# Varying a minibinder against a Lahexavirus ATP-cone protein

Target, an ATP-cone domain-containing protein from Lahexavirus (possibly a single domain of it): MVEVVNKGFQEPFDINRIIESVQTAMENAGYQDLQDALQIALEVQSKVLDKDVVSTEVLLDLVMERLMDLGNVYILKSYLLKSLGVPG

Starting minibinder, 65 residues: MKKKTKKEKIFDALVEDAKKFLEKQGYSDDDISSFIRILAYLYFKIKNEKLLERLIEFLKKTPKQ

This is the structural model for those sequences.
Amino acid sequence: MVEVVNKGFQEPFDINRIIESVQTAMENAGYQDLQDALQIALEVQSKVLDKDVVSTEVLLDLVMERLMDLGNVYILKSYLLKSLGVPG
Amino acid sequence: MKKKTKKEKIFDALVEDAKKFLEKQGYSDDDISSFIRILAYLYFKIKNEKLLERLIEFLKKTPKQ
């Protein structure tokens, strides 16, 4: 099972955290289509399943790339504000 | 007296160009401020210039929704 390094701690990769984060960003941007959030999370999972350990920075990069492919600026903005911990 | 570092001057130049583009596209001041804060966080705290450049490029290439 792939492990995620977060602030020096390793924890199991949890696809549901990605789904929830992307879905929240979609809801904030006016979308509630869970299928798109699930598809993005599955694509990210496919990129990391063969690895022993990944960083949260790698996960961020993978999710950002998928959201850029969607081409919705507001979803990406909402996701980054939350994921990076940027105030406002 | 505060002097800007070389890194801060580079960031200011990147942000100004992106800000002008977002204003031309009609984004609100609040949206532009949010993007600038994200860019600053990526540049100064995360220190991921590659990701910052990809985000700026995306914003410039993607029409406002």

The site on the target is mostly helical. Its nonpolar residues include Leu60, Met64, Met68, Val73, Leu76, Leu80, Leu81 and Leu84, with Val86 and Pro87 in a loop, and its charges come from Glu57, Asp61, Glu65 and Lys77. The binder approaches mainly through its second and third helices.

All structures and effects on binding described here are computed, not measured. Each variant is compared with the parent sequence, meaning the best design up to that point.

## 1. R37Y

Arg37, in binder helix 2, hydrogen-bonds to the backbone of target Pro87. Substituting tyrosine is predicted to be neutral, and the parent stays. The ring rests against target Val86, while binder Ile38 gains target Leu84 and binder Leu55 loses target Leu76. New packing may offset the missing hydrogen bond.

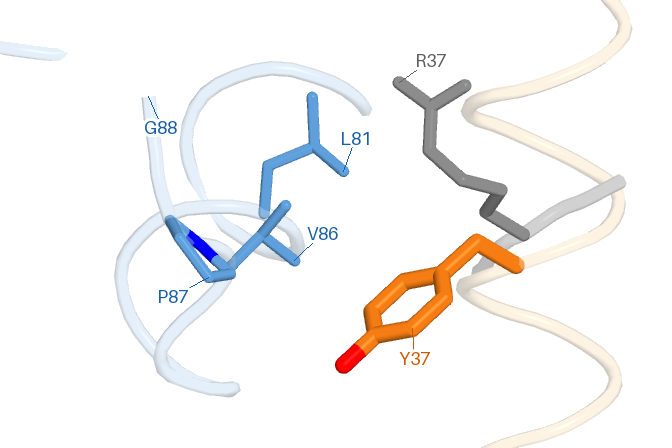
R37Y near target Val86 and Pro87, with the old side chain gray, the new one orange and target residues blue. Only one of the repeated predictions is pictured each time, with dashes for its possible hydrogen bonds; the description keeps to bonds found in a majority of the models.

## 2. F58E

Phe58, in binder helix 3, lies against target Met68, Gly71, Val73 and Leu76. With glutamate the design ranks far worse and is discarded. No reliable complex emerges, probably because a carboxylate sheds its water at great cost on this nonpolar patch and cannot cover it as a ring does.

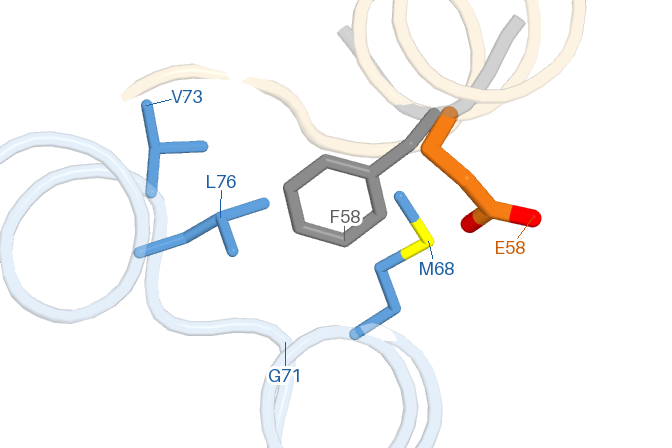
F58E laid onto the parent's pose, beside target Met68, Gly71, Val73 and Leu76.

## 3. L55V

Leu55 of binder helix 3 contacts target Leu76 and Leu80. Valine ranks about the same and is not adopted. The shorter side chain only grazes target Met64, Met68 and Leu80, suggesting that close packing here contributes little.

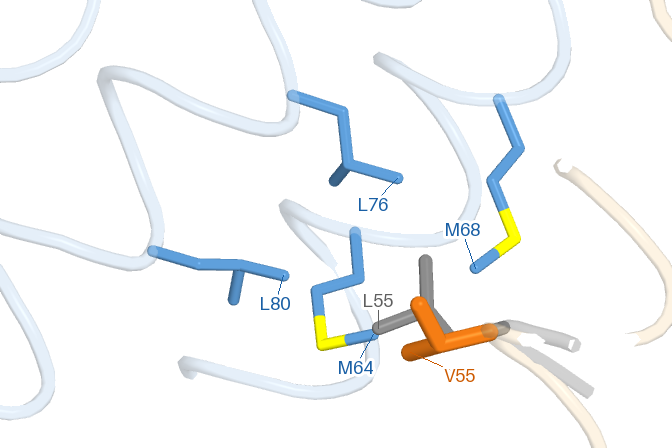
L55V among target Met64, Met68, Leu76 and Leu80.

## 4. L51M

In the same binder helix, Leu51 sits against target Leu60, Asp61 and Met64. Methionine is expected to enhance affinity, and L51M enters the parent sequence. Its partners are unchanged, so the contacts alone do not explain the gain. A flexible, unbranched chain may simply fit them more comfortably.

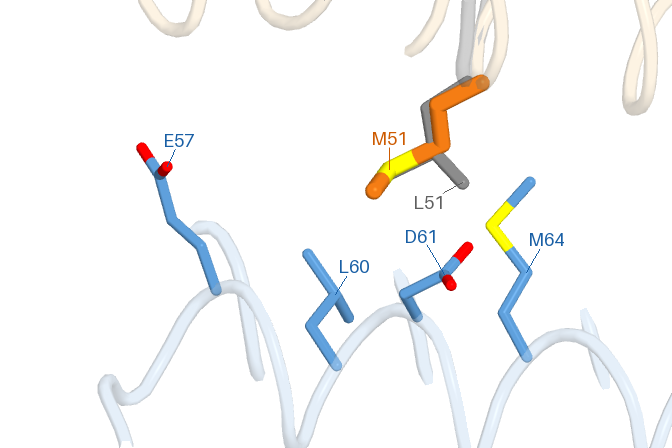
L51M with target Glu57, Leu60, Asp61 and Met64.

## 5. R54K

Arg54, also in binder helix 3, forms salt bridges with target Asp61 and Glu65. With lysine the modelled interaction gets stronger, and the substitution is carried forward. Lys54 preserves both bridges and also lies against Glu65. Its slimmer cationic end may settle more readily beside the two acids.

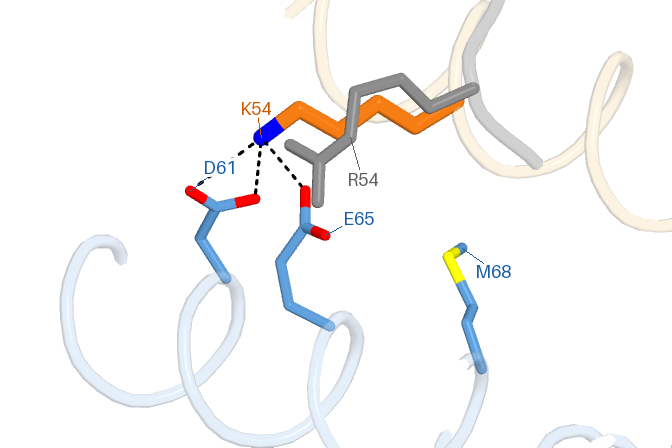
R54K near target Asp61, Glu65 and Met68.

## 6. S34D

Ser34 of binder helix 2 touches target Leu81 in the current parent. Aspartate is predicted to be neutral and is left out. It retains Leu81 and adds packing and a salt bridge with target Lys77, while binder Gln65 loses target Tyr74. The ion pair may only repay the cost of desolvating its charges.

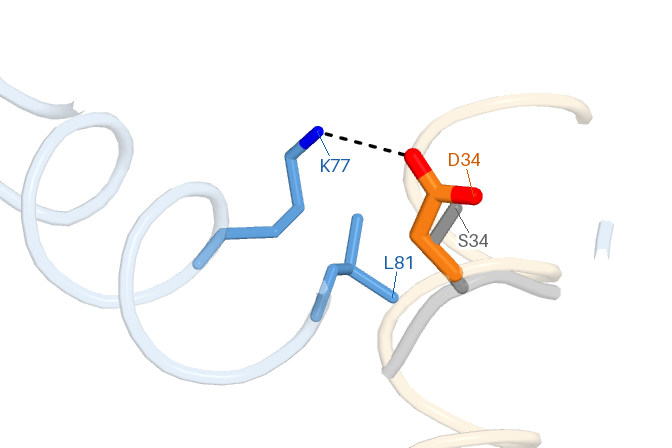
S34D beside target Lys77 and Leu81.

## 7. F58Y

This variant adds a hydroxyl to binder Phe58, the ring against target Met68, Gly71, Val73 and Leu76. It is expected to reduce affinity, so phenylalanine stays. Tyr58 keeps all these partners except Gly71. Binder Lys54 gains target Met68, but binder Ser34, Arg37 and Ile46 lose packing with target Leu81, Val86 and Glu57, respectively. Like the glutamate result, this suggests a patch that accommodates polar groups poorly, with the extra bulk perhaps nudging the binder aside.

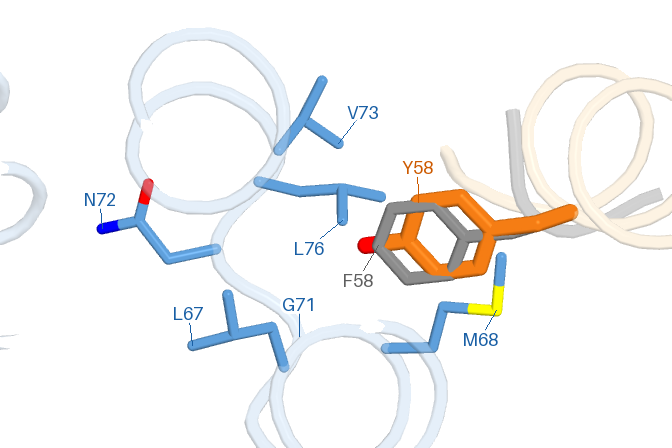
F58Y with target Leu67, Met68, Gly71, Asn72, Val73 and Leu76.

## 8. F35E

Phe35, in binder helix 2, rests on target Val73 and Lys77. Glutamate is predicted to be strongly deleterious and is rejected. The model finds no dependable binding arrangement. Although an acid could in principle pair with Lys77, the position probably needs to cover the valine and the lysine's hydrocarbon stem.

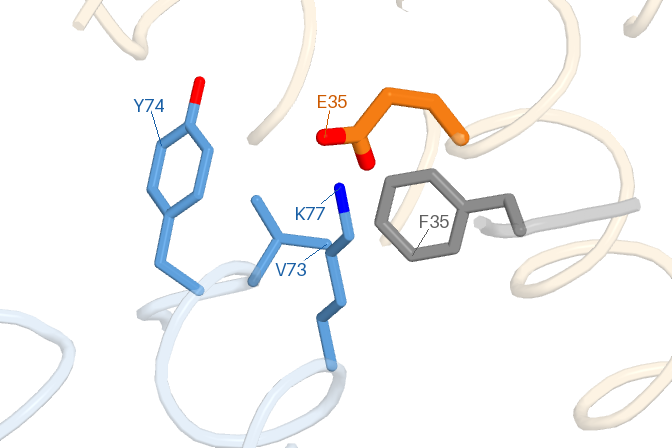
F35E near target Val73, Tyr74 and Lys77.

## 9. I38N

One turn along, binder Ile38 meets target Lys77, Leu80 and Leu81. The asparagine variant ranks far worse, leaving the parent in place. Its placement on the target is uncertain. An amide between the leucines would likely lack hydrogen-bond partners and give up hydrophobic contact.

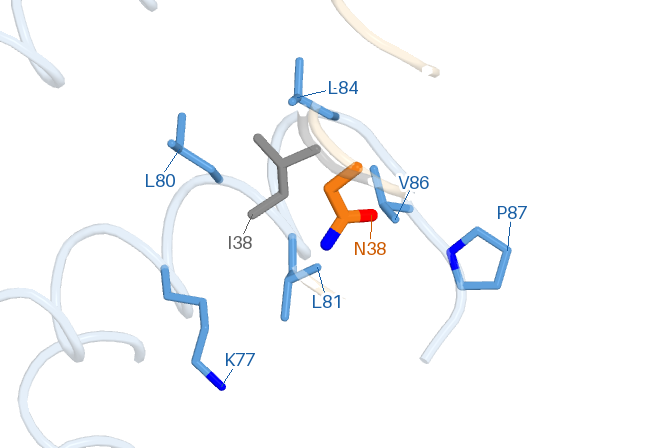
I38N laid onto the parent's pose, with target Lys77, Leu80, Leu81, Leu84, Val86 and Pro87.

## 10. V15A

Val15, in binder helix 1, has no persistent contact with the target. Alanine is expected to enhance affinity and joins the parent sequence. It makes no lasting contact either, and binder Gln65 loses target Tyr74, so the interface offers no explanation. Alanine's greater helix propensity may help the binder's own fold.

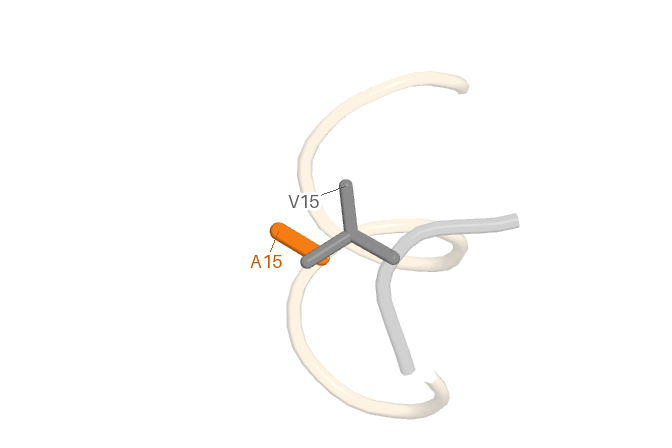
V15A, with no target residue near enough to be drawn.

## 11. M1S/R37K

Binder Met1 has no stable partner on the target, while Arg37 touches target Val86 and hydrogen-bonds to the backbone of Pro87. The double variant ranks better, and both substitutions are kept. Ser1 also lacks a partner, and Lys37 retains Val86 without the hydrogen bond.

Elsewhere, binder Lys45 gains a hydrogen bond to the backbone of target Leu84, binder Ser34 packs against target Lys77, and binder Lys54 loses its packing on target Glu65. A small adjustment of helix 2 may be responsible, but neither substitution can be credited alone.

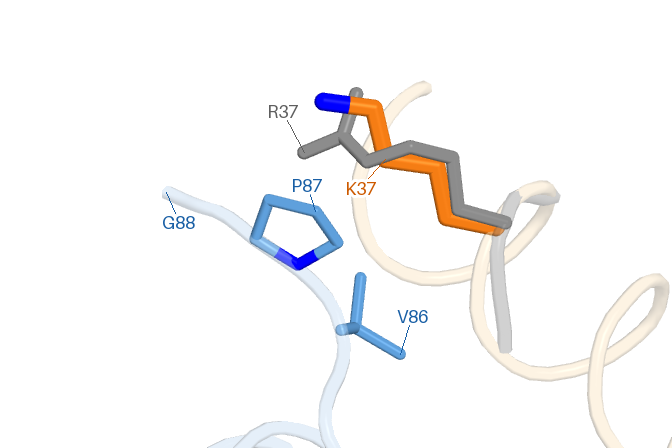
R37K beside target Val86, Pro87 and Gly88.

## 12. D31N

Asp31 of binder helix 2 forms a salt bridge with target Lys77. With asparagine the modelled interaction is about as strong, and the parent is retained. The amide hydrogen-bonds to the same lysine, and binder Lys54 regains its packing on target Glu65. A neutral acceptor apparently serves as well as a charge here.

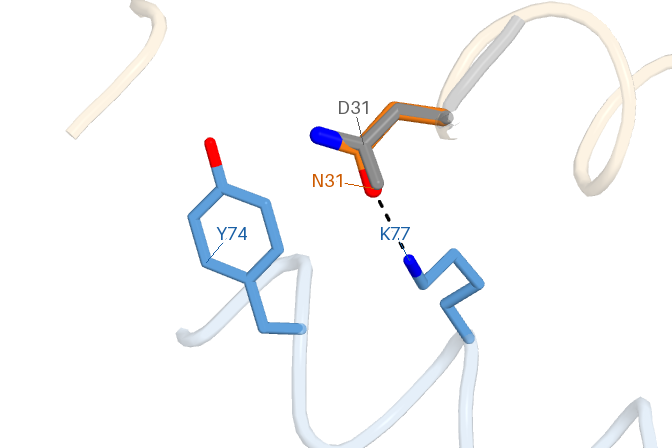
D31N near target Tyr74 and Lys77.

## 13. S34D

Aspartate again replaces binder Ser34, which now touches both target Lys77 and Leu81. The variant ranks level with the parent and is not kept. Asp34 holds both contacts and forms a salt bridge with Lys77, while binder Lys54 packs against target Met64 and Glu65. Since binder Asp31 already pairs with Lys77, a second acid may be redundant.

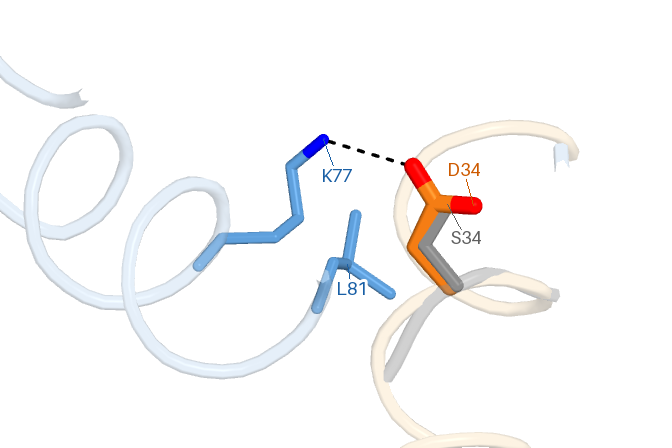
S34D in the updated parent, with target Lys77 and Leu81.

## 14. N48L

Asn48, in the loop between binder helices 2 and 3, touches and hydrogen-bonds to target Glu57. With leucine the modelled interaction gets much weaker, so asparagine remains. Leu48 still touches Glu57 but cannot donate the bond. Binder Ile46 also loses Glu57, and binder Lys45 loses its bond to the target's Leu84 backbone. New contacts of binder Tyr41 with target Pro87 and binder Leu59 with target Val73 evidently do not compensate. Asparagine probably both satisfies the carboxylate and helps shape the loop.

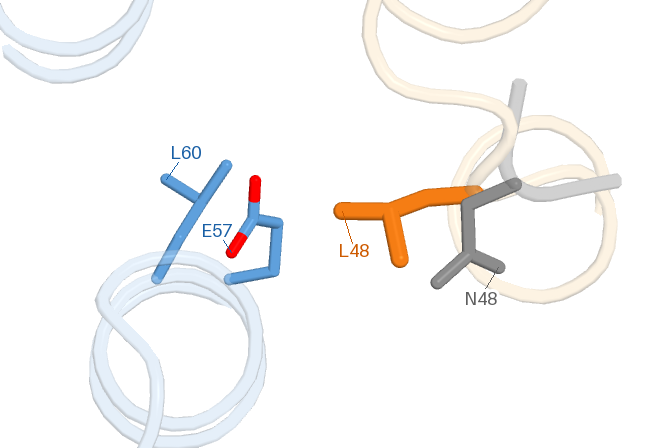
N48L beside target Glu57 and Leu60.

## 15. L14V/E53K

Neither Leu14 in binder helix 1 nor Glu53 in helix 3 contacts the target consistently. Changing them to valine and lysine is predicted to be neutral, and the pair is not adopted. Neither new residue engages the target, and the only added contact is binder Lys54 packing on target Glu65. Each may matter little, or their effects may cancel.

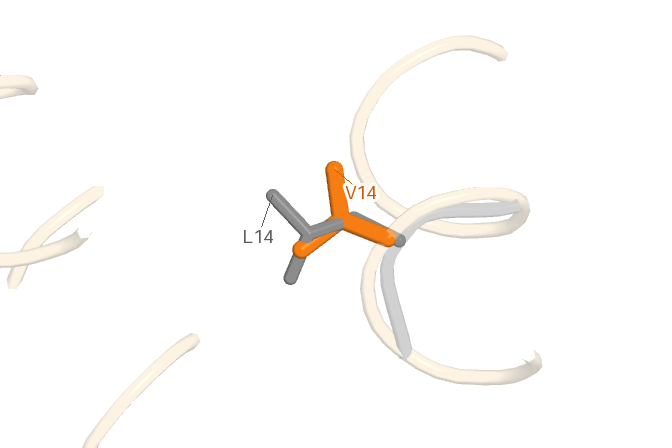
L14V, with no target residue close enough to show.

## 16. I38D

Here aspartate replaces binder Ile38, the neighbour of target Lys77, Leu80 and Leu81. This is expected to reduce affinity sharply, and isoleucine stays. As with asparagine, no convincing complex is predicted. Both results suggest that the leucines call for a hydrophobic partner, despite the positive charge nearby.

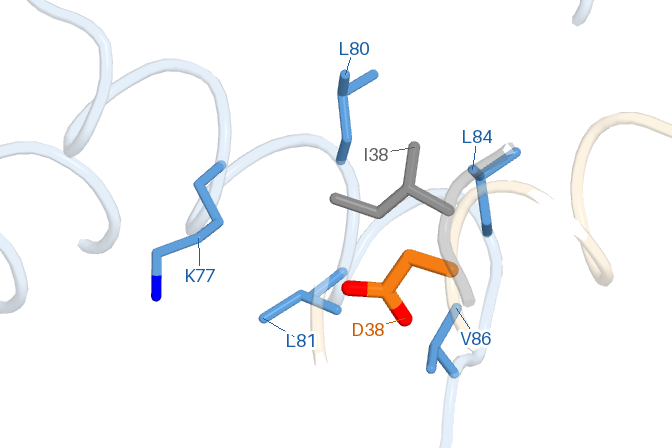
I38D laid onto the parent's pose, among target Lys77, Leu80, Leu81, Leu84 and Val86.

## 17. L42I

Leu42 of binder helix 2 rests against target Leu84. Its isomer isoleucine ranks worse and is not carried forward. Ile42 merely brushes Leu84. Binder Lys45 loses its hydrogen bond to that residue's backbone, binder Ile46 loses contact with it, and binder Asn48 no longer packs on target Glu57. Branching closer to the backbone probably shortens the side chain's reach and unsettles its neighbours.

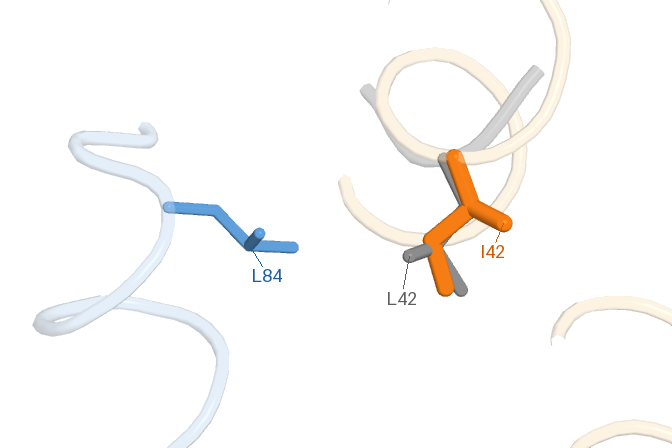
L42I next to target Leu84.

## The resulting design

The best design carries M1S/V15A/R37K/L51M/R54K. It ranks far better than the starting sequence, and its interface is predicted with confidence.

Final sequence: SKKKTKKEKIFDALAEDAKKFLEKQGYSDDDISSFIKILAYLYFKIKNEKMLEKLIEFLKKTPKQ

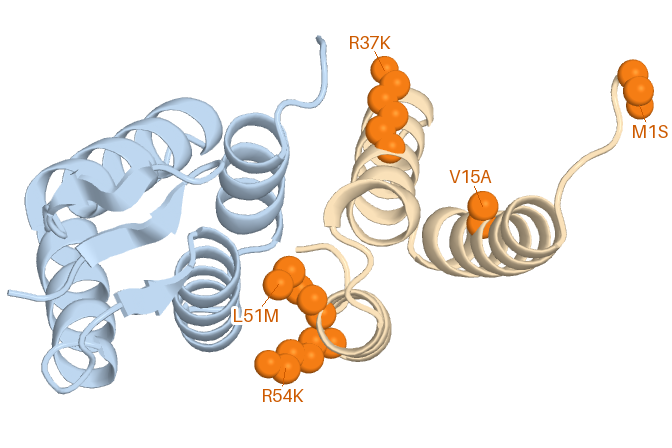
The final complex, with the target pale blue, the binder pale orange and side chains that differ from the start as orange spheres.

## What the target asks of a binder

The predictions favor a hydrophobic core built from binder Phe35 on target Val73 and Lys77, Ile38 on target Leu80 and Leu81, and Phe58 across target Met68, Gly71, Val73 and Leu76. Shape also counts: at binder position 42, leucine suits target Leu84 better than isoleucine, and at 51, methionine suits target Leu60 and Met64 better than leucine.

Around this core, they favor binder Asn48 donating a hydrogen bond to target Glu57, and Lys54 pairing with target Asp61 and Glu65. Away from the interface, alanine is preferred to valine at binder position 15. There is latitude at binder positions 31, 34, 37 and 55, and an extra salt bridge to target Lys77 brings no predicted gain.

The changes to avoid in the binder, as modelled, are acids at 35, 38 or 58, an amide at 38, a ring hydroxyl at 58, isoleucine at 42 and leucine in place of the polar residue at 48.